Biochemist: The target is a PIN domain-containing protein from Verrucomicrobiota: MDLFLDTSVLLSACGSDKGASRYILESANDYDWNLISAHYCREETSRNLCKLGESAQDYFDKHLDRLIDWQLNALTADDIIVFEKAKDRPVLISALASKPDALLTLDRADFHNRLGRQFYGIAIRTPGEWLMEQRDTGLL

The starting minibinder is: QSFDEAIILDIKSRVEYAIFKRNPDTISFEEFKEIMEESGASPSNYKEGIELFSEIVSADEQQ

Modelled complex:
């Protein structure tokens, strides 16, 4: 199962060993979750790690960077025309190009509230929503 | 003033984990305050803390 993690999830995963984002990163191998993101999100995360203290940078360097399959953002002009709502949203462009099963984000304002729970076959979930659904289906 | 956005994301992630590990799936304001302090959020922003808590609880209820 392919999970695209946006900057909010990457950054919060570096913030705490008791967070839903961190749990997903550390559980991914056990549940065969492929964690993907874009280089755009990597750079944004790196710029903001200092706001969470020294341990956040350490986790990124030692663990997170190796756990994520960093994708190139490539949609054709025809794809951009079809996905017009995504054209001004780099994270959505990256997610559409990667074709994940889910986009995980903590930014309800920019995603859930504007797009709902699904966007072009991609489920939109917070880390907690994802975990609750996996638990409720018996996978956890 | 407002909390730093990175700290808010850390708090949201911690709250979601706490809810995920519980039965029933709820969080009290006292537990929320502990999470805020662990994330480095100052209690001097008590009004903003209440607003953030209300936002998180409302989002959870909507599912």
């Amino acid at each position: 199962m392919d999970l695209f993690l946006d900057t909010s999830v990457l950054l919060s995963a570096c913030g705490s060993d008791k967070g839903a984002s961190r749990y997903i990163l550390e559980s991914a191998n056990d549940y065969d979750w492929n964690l993907i993101s874009a280089h755009y999100c990597r750079e944004e995360t790196s710029r903001n790690l200092c706001k969470l203290g020294e341990s956040a940078q350490d986790y990124f360097d030692k663990h997170l960077d190796r756990l994520i399959d960093w994708q190139l953002n490539a949609l054709t002009a025809d794809d951009i025309i079809v996905f017009e709502k995504a054209k001004d949203r780099p994270v959505l462009i990256s997610a559409l190009a990667s074709k994940p099963d889910a986009l995980l984000t903590l930014d309800r304002a920019d995603f859930h509230n504007r797009l709902g729970r699904q966007f072009y076959g991609i489920a939109i979930r917070t880390p907690g929503e994802w975990l609750m659904e996996q638990r409720d289906t018996g996978l956890l | 003033q407002s909390f730093d956005e990175a700290i808010i994301l850390d708090i949201k992630s911690r709250v979601e984990y706490a809810i995920f590990k519980r039965n029933p799936d709820t969080i009290s304001f006292e537990e929320f305050k502990e999470i805020m302090e662990e994330s480095g959020a100052s209690p001097s922003n008590y009004k903003e803390g209440i607003e953030l808590f209300s936002e998180i609880v409302s989002a959870d209820e909507q599912q």

Structural biologist: Every structure and outcome here is computed, and none is measured.

Biochemist: What does the first step, binder swaps D10Q, A59Y and Q63D, do? D10 rests against target G15, A59 meets target R108, and Q63 grazes target R117.

Structural biologist: Computed binding goes up, making this the parent. Q10 hydrogen-bonds to the target's G15 backbone and reaches S16, Y59 stays against R108, and D63 has no steady partner. The longer, neutral glutamine may suit that spot, though no swap is tested alone.

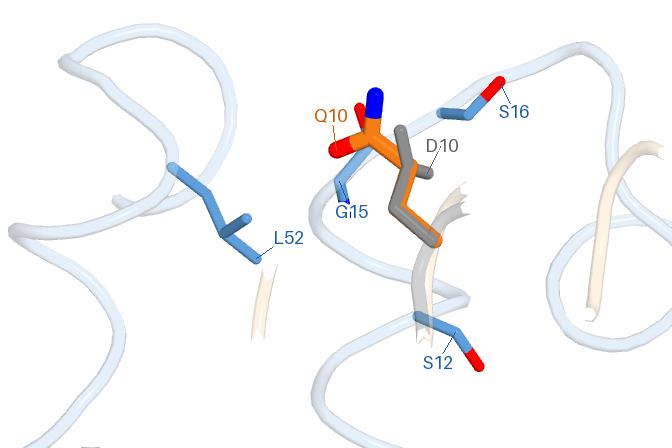
D10Q near target S12, G15, S16 and L52, with the old side chain gray, the new orange and target residues blue. Here and below, any dashes link polar atoms that lie close in one sampled model; the text counts only contacts that most of the models share.

Biochemist: Next come Q1T, L9F, Y17L and D63F. Positions 1 and 63 are free, L9 touches target S8 and L106, and Y17 lies along target K18, G19, A20 and Y23.

Structural biologist: The modelled interface improves, and all four carry forward. F9 adds target D107, L17 keeps the tyrosine's partners, and Y59 gains target E129. The ring at 9 plausibly covers more surface.

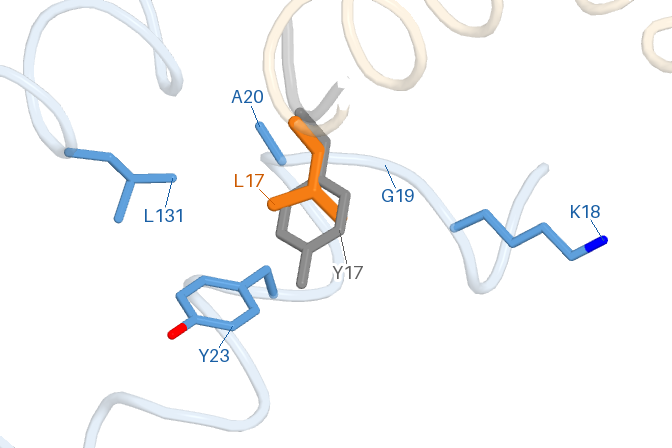
Y17L beside target K18, G19, A20, Y23 and L131.

Biochemist: And F9L with R14T? F9 spans target S8, L106 and D107, while R14 lies against target S16 and the similarly charged K18.

Structural biologist: Computed binding goes down sharply, so the parent stays. L9 trades target D107 for L11, T14 hydrogen-bonds to target S16, and Y59 loses E129. Both side chains shrink, and either could be responsible.

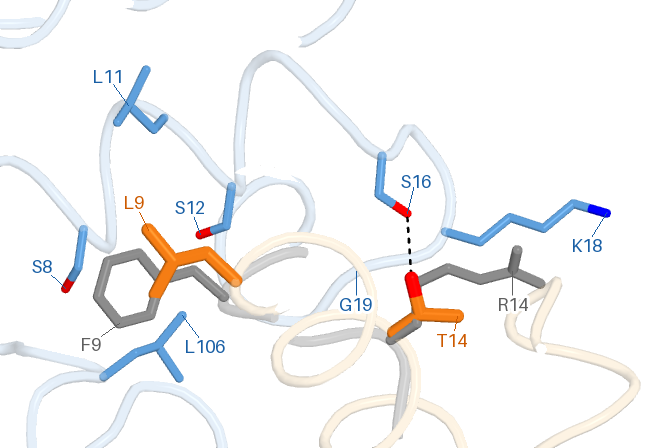
F9L and R14T with target S8, L11, S16, K18 and L106.

Biochemist: What about S2W, S13V and D25Q? S2 brushes target K51, S13 hydrogen-bonds with target A20 and S21, and D25 touches target M132 and forms a salt bridge with R135.

Structural biologist: The modelled interface deteriorates badly, with no reliable placement for the binder. Valine lacks serine's hydroxyl and glutamine lacks aspartate's charge, so lost polar pairing is a possible cause.

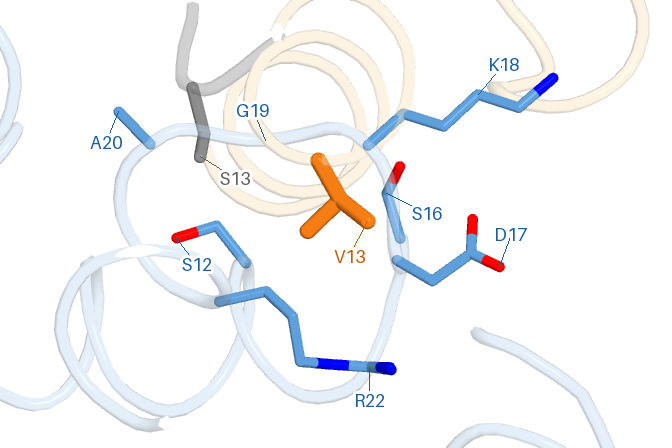
S13V overlaid on the parent's pose, near target S12, G19 and A20.

Biochemist: Now S13A, R14V, F20D and D25V. Positions 13, 14 and 25 start as just described, and F20 nestles among target Y23, L131, M132, R135 and L140.

Structural biologist: Down goes computed binding, steeply, and the pose becomes uncertain. Putting a carboxylate in that largely hydrophobic patch looks costly, but the S13 hydroxyl disappears too.

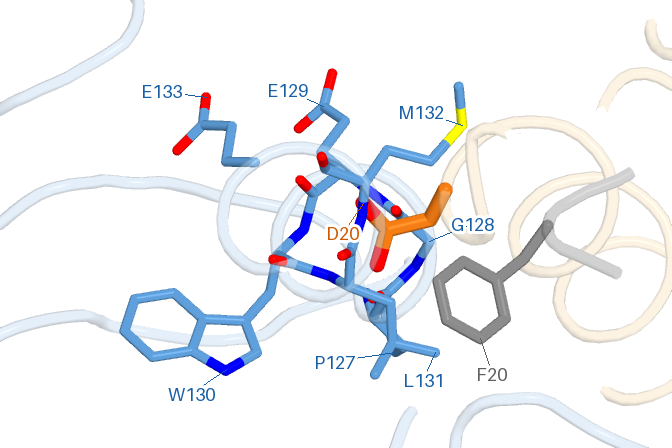
F20D overlaid on the parent's pose, near target G128, L131 and M132.

Biochemist: How do R14K and R22K fare? R14 still adjoins target S16 and K18, and R22 skims target R135.

Structural biologist: They become the parent, as the modelled interface improves. K14 keeps both neighbours without the close approach of like charges, and K22 has no steady contact. Reduced repulsion might help, although the contacts don't establish it.

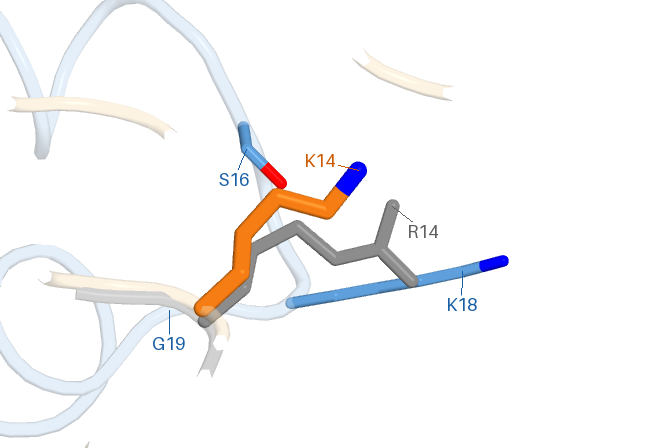
R14K beside target S16, K18 and G19.

Biochemist: Then F3H, A6L and K14R? F3 has no partner, A6 sits against target K51 and L52, and K14 against target S16 and K18.

Structural biologist: Computed binding goes down, and the swaps are dropped. L6 adds target L11, H3 grazes K51, and R14 again nears K18's charge. Binder T1 gains hydrogen bonds to target E44 and K51, but binder D4 loses its salt bridge to K51. The bulkier leucine may shift this end of the helix.

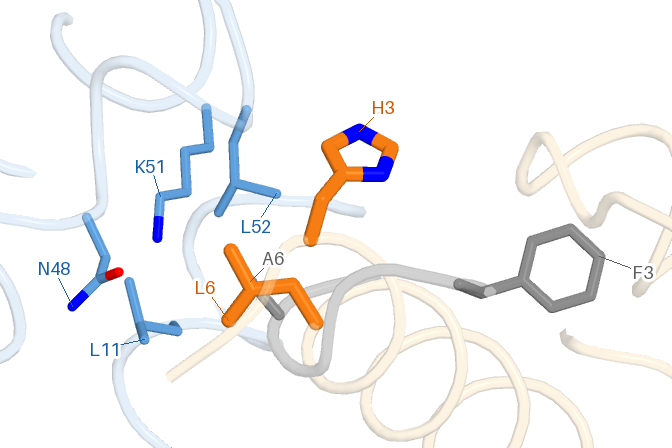
A6L and F3H near target L11, N48, K51 and L52.

Biochemist: Consider E5I, E16Q and F63Y. E5 is near the target's similarly negative D107, E16 hydrogen-bonds to target T126 and the G128 backbone, and F63 now lies on target G128 and E129.

Structural biologist: The modelled interface deteriorates severely, leaving no trustworthy pose. I suspect E16Q, since a carboxylate accepts hydrogen bonds more strongly than an amide, but the other swaps cannot be excluded.

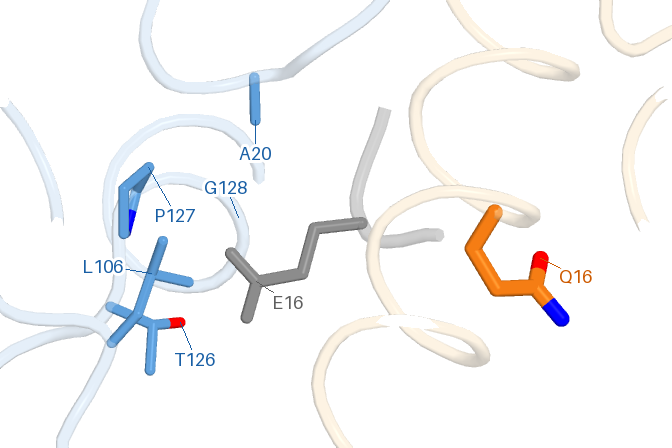
E16Q overlaid on the parent's pose, near target T126, P127 and G128.

Biochemist: What follows from K12S, K14R and D60S? K12 touches target L106 and hydrogen-bonds to its backbone, K14 adjoins target S16 and K18, and D60 is free.

Structural biologist: Computed binding goes up, giving a new parent. S12 only brushes L106, S60 stays free, and binder E55 gains a salt bridge to target R108. Removing the lysine at 12 may make R108 easier to approach. R14 is again near K18, so that repulsion seems tolerable.

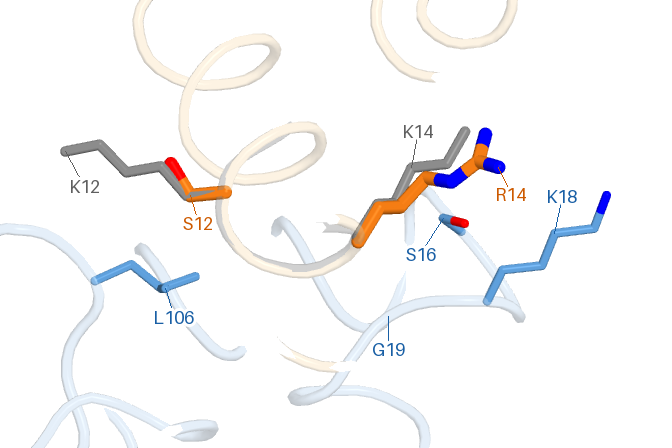
K14R and K12S with target S16, K18, G19 and L106.

Biochemist: And S13A, E16Y and F63Q? S13 bonds with target A20 and S21, E16 with target T126 and G128, and F63 covers target G128, E129 and M132.

Structural biologist: There is a large drop in computed binding, and no dependable pose. Alanine removes a hydroxyl and tyrosine replaces a carboxylate with a bulky ring, probably disrupting the first helix's hydrogen bonds.

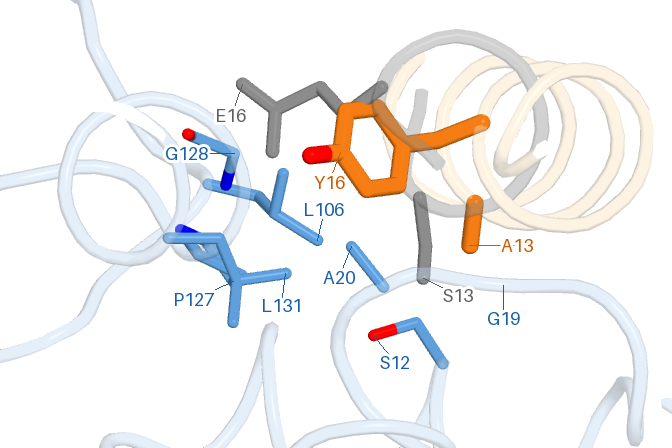
E16Y and S13A overlaid on the parent's pose, near target A20, P127 and G128.

Biochemist: Take F3H, I27V and N45H. None of the old residues steadily touches the target.

Structural biologist: The modelled interface improves, and this becomes the parent. H3 grazes target K51, V27 and H45 remain free, and binder T1 gains a backbone hydrogen bond to target E44. The swapped residues' own contacts don't explain the gain.

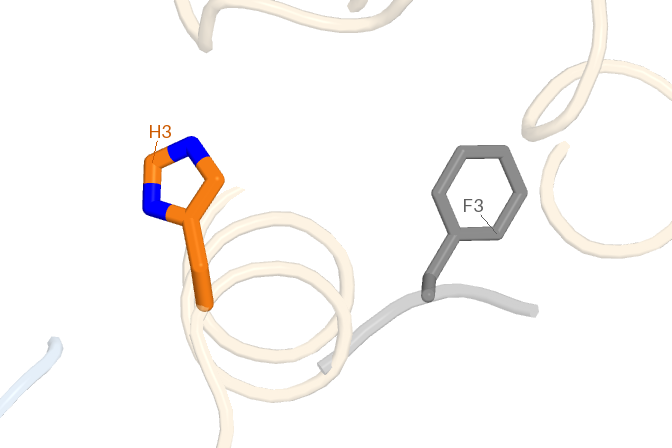
F3H, with the old binder overlaid on the new pose and no target residue near enough to draw.

Biochemist: What of E16L, I56Y and Y59F? E16 now also forms a salt bridge with target R108, and I56 skims target R108 and M132. Y59 lies against target R117, E129 and M132, hydrogen-bonding to R117 and E133.

Structural biologist: Computed binding goes down heavily, and the binder's position is unresolved. Neither leucine nor phenylalanine can make the old side-chain hydrogen bonds, which may matter, as might crowding at 56.

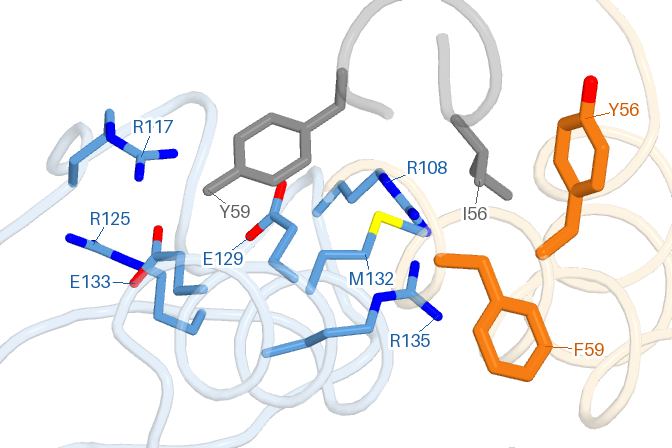
Y59F and I56Y overlaid on the parent's pose, near target R108, R117, E129, M132 and E133.

Biochemist: Next are S13N, R14Q, E16N and K21L. S13, R14 and E16 have the partners we've discussed, and K21 leans on target Y23.

Structural biologist: The modelled interface deteriorates greatly. N13 hydrogen-bonds to target S12, A20 and S21, Q14 bonds to target S16, and L21 hardly reaches Y23. N16 touches target G128 and M132 but loses glutamate's hydrogen bonds and salt bridge, while binder T1 lets go of target L11 and E44. The new polar contacts apparently don't compensate.

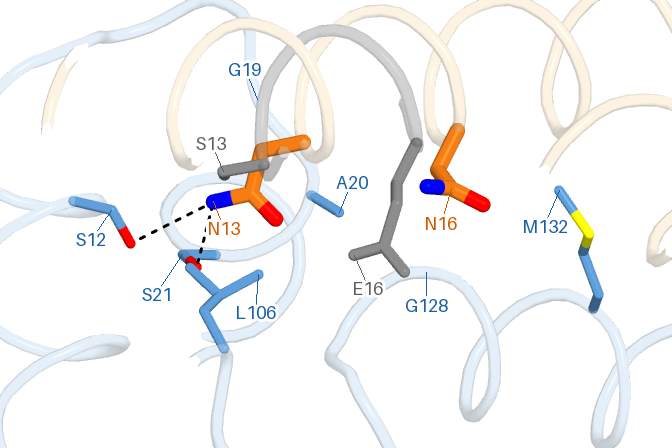
S13N and E16N with target S12, A20, S21, G128 and M132.

Biochemist: How about L17R, F20M and L52A? L17 runs along target K18 through A20 and Y23, F20 occupies the target's L131 patch, and binder L52 meets target R108.

Structural biologist: Computed binding goes down a long way, without a credible pose. Arginine would bring positive charge beside target K18, and the other swaps give up hydrophobic bulk; any could contribute.

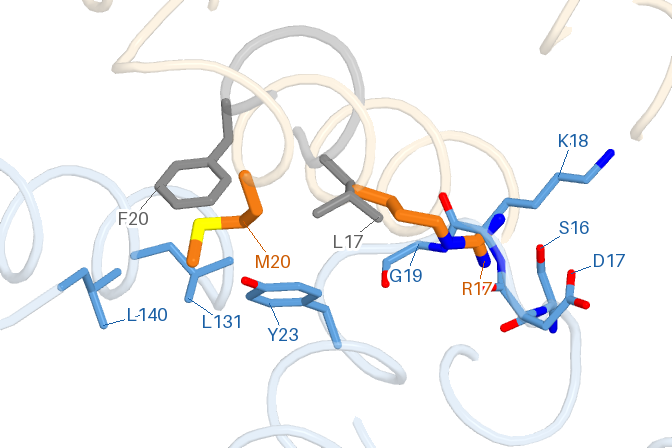
F20M and L17R overlaid on the parent's pose, near target K18, Y23, L131 and L140.

Biochemist: And F9I, F20M and F63L? F9 covers target S8, L106 and D107, F20 that same patch, and F63 now target M132, E133 and D136.

Structural biologist: Again the modelled interface deteriorates drastically, and placement is unreliable. Each swap stays hydrophobic but removes a ring, suggesting that shape matters at one or more of these sites.

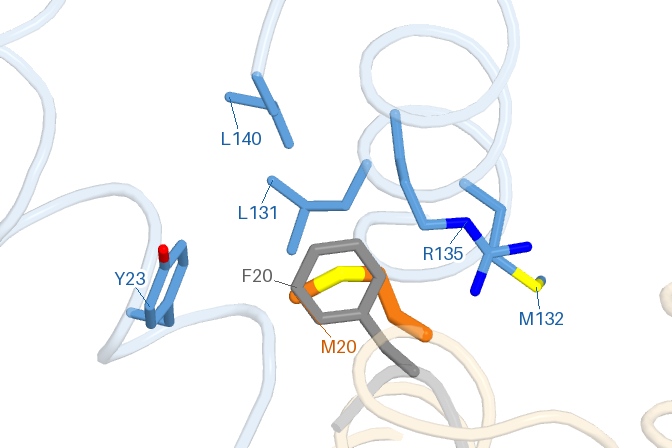
F20M with target Y23, L131, M132, R135 and L140.

Biochemist: What happens with F9Y, F20Y, E55L and F63L? The phenylalanines start with those same partners, and E55 pairs with target R108.

Structural biologist: Computed binding is essentially unchanged, so the parent stays. Y9 adds a hydrogen bond to target D107, Y20 keeps its neighbours except target L140, L55 rests against R108, and L63 retains its contacts. Since F63L is tolerated here, the previous loss more likely involves position 9 or 20.

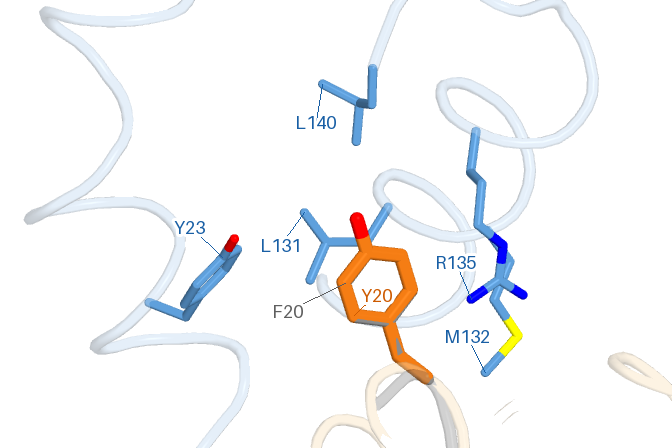
F20Y with target Y23, L131, M132, R135 and L140.

Biochemist: Which design comes out best overall?

Structural biologist: The one from the F3H, I27V and N45H step, with a confident modelled interface and computed binding far above the start: TSHDEAIIFQISSRVELAIFKKNPDTVSFEEFKEIMEESGASPSHYKEGIELFSEIVSYSEQF

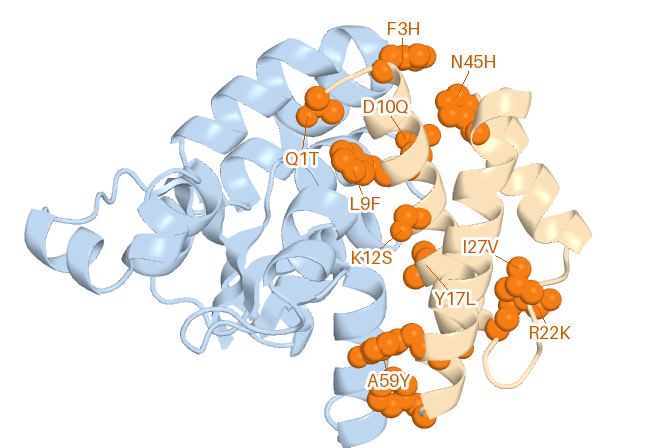
The final complex, with the target pale blue, the binder pale orange and side chains differing from the start as orange spheres.

Biochemist: So what does this target want from a binder?

Structural biologist: The predictions favor a first helix combining precise hydrogen bonds with hydrophobic cover. They favor a small hydroxyl at binder position 13 for target A20 and S21, and glutamate at 16 for target R108, T126 and G128. Aromatic rings, phenylalanine or tyrosine, suit position 9 over target L106 and position 20 in the Y23, L131 and M132 patch.

Around these, Q10 meets target G15 and S16, leucine suffices at 17, and arginine or lysine fits at 14. On the third helix, Y59 links target R117 and E133, while nearby 63 accepts phenylalanine or leucine.

The predictions argue against replacing S13 or E16, removing the rings at 9 and 20, shortening 14, or adding charge at 17 or 20. Every step combines swaps, so each of these preferences remains an inference.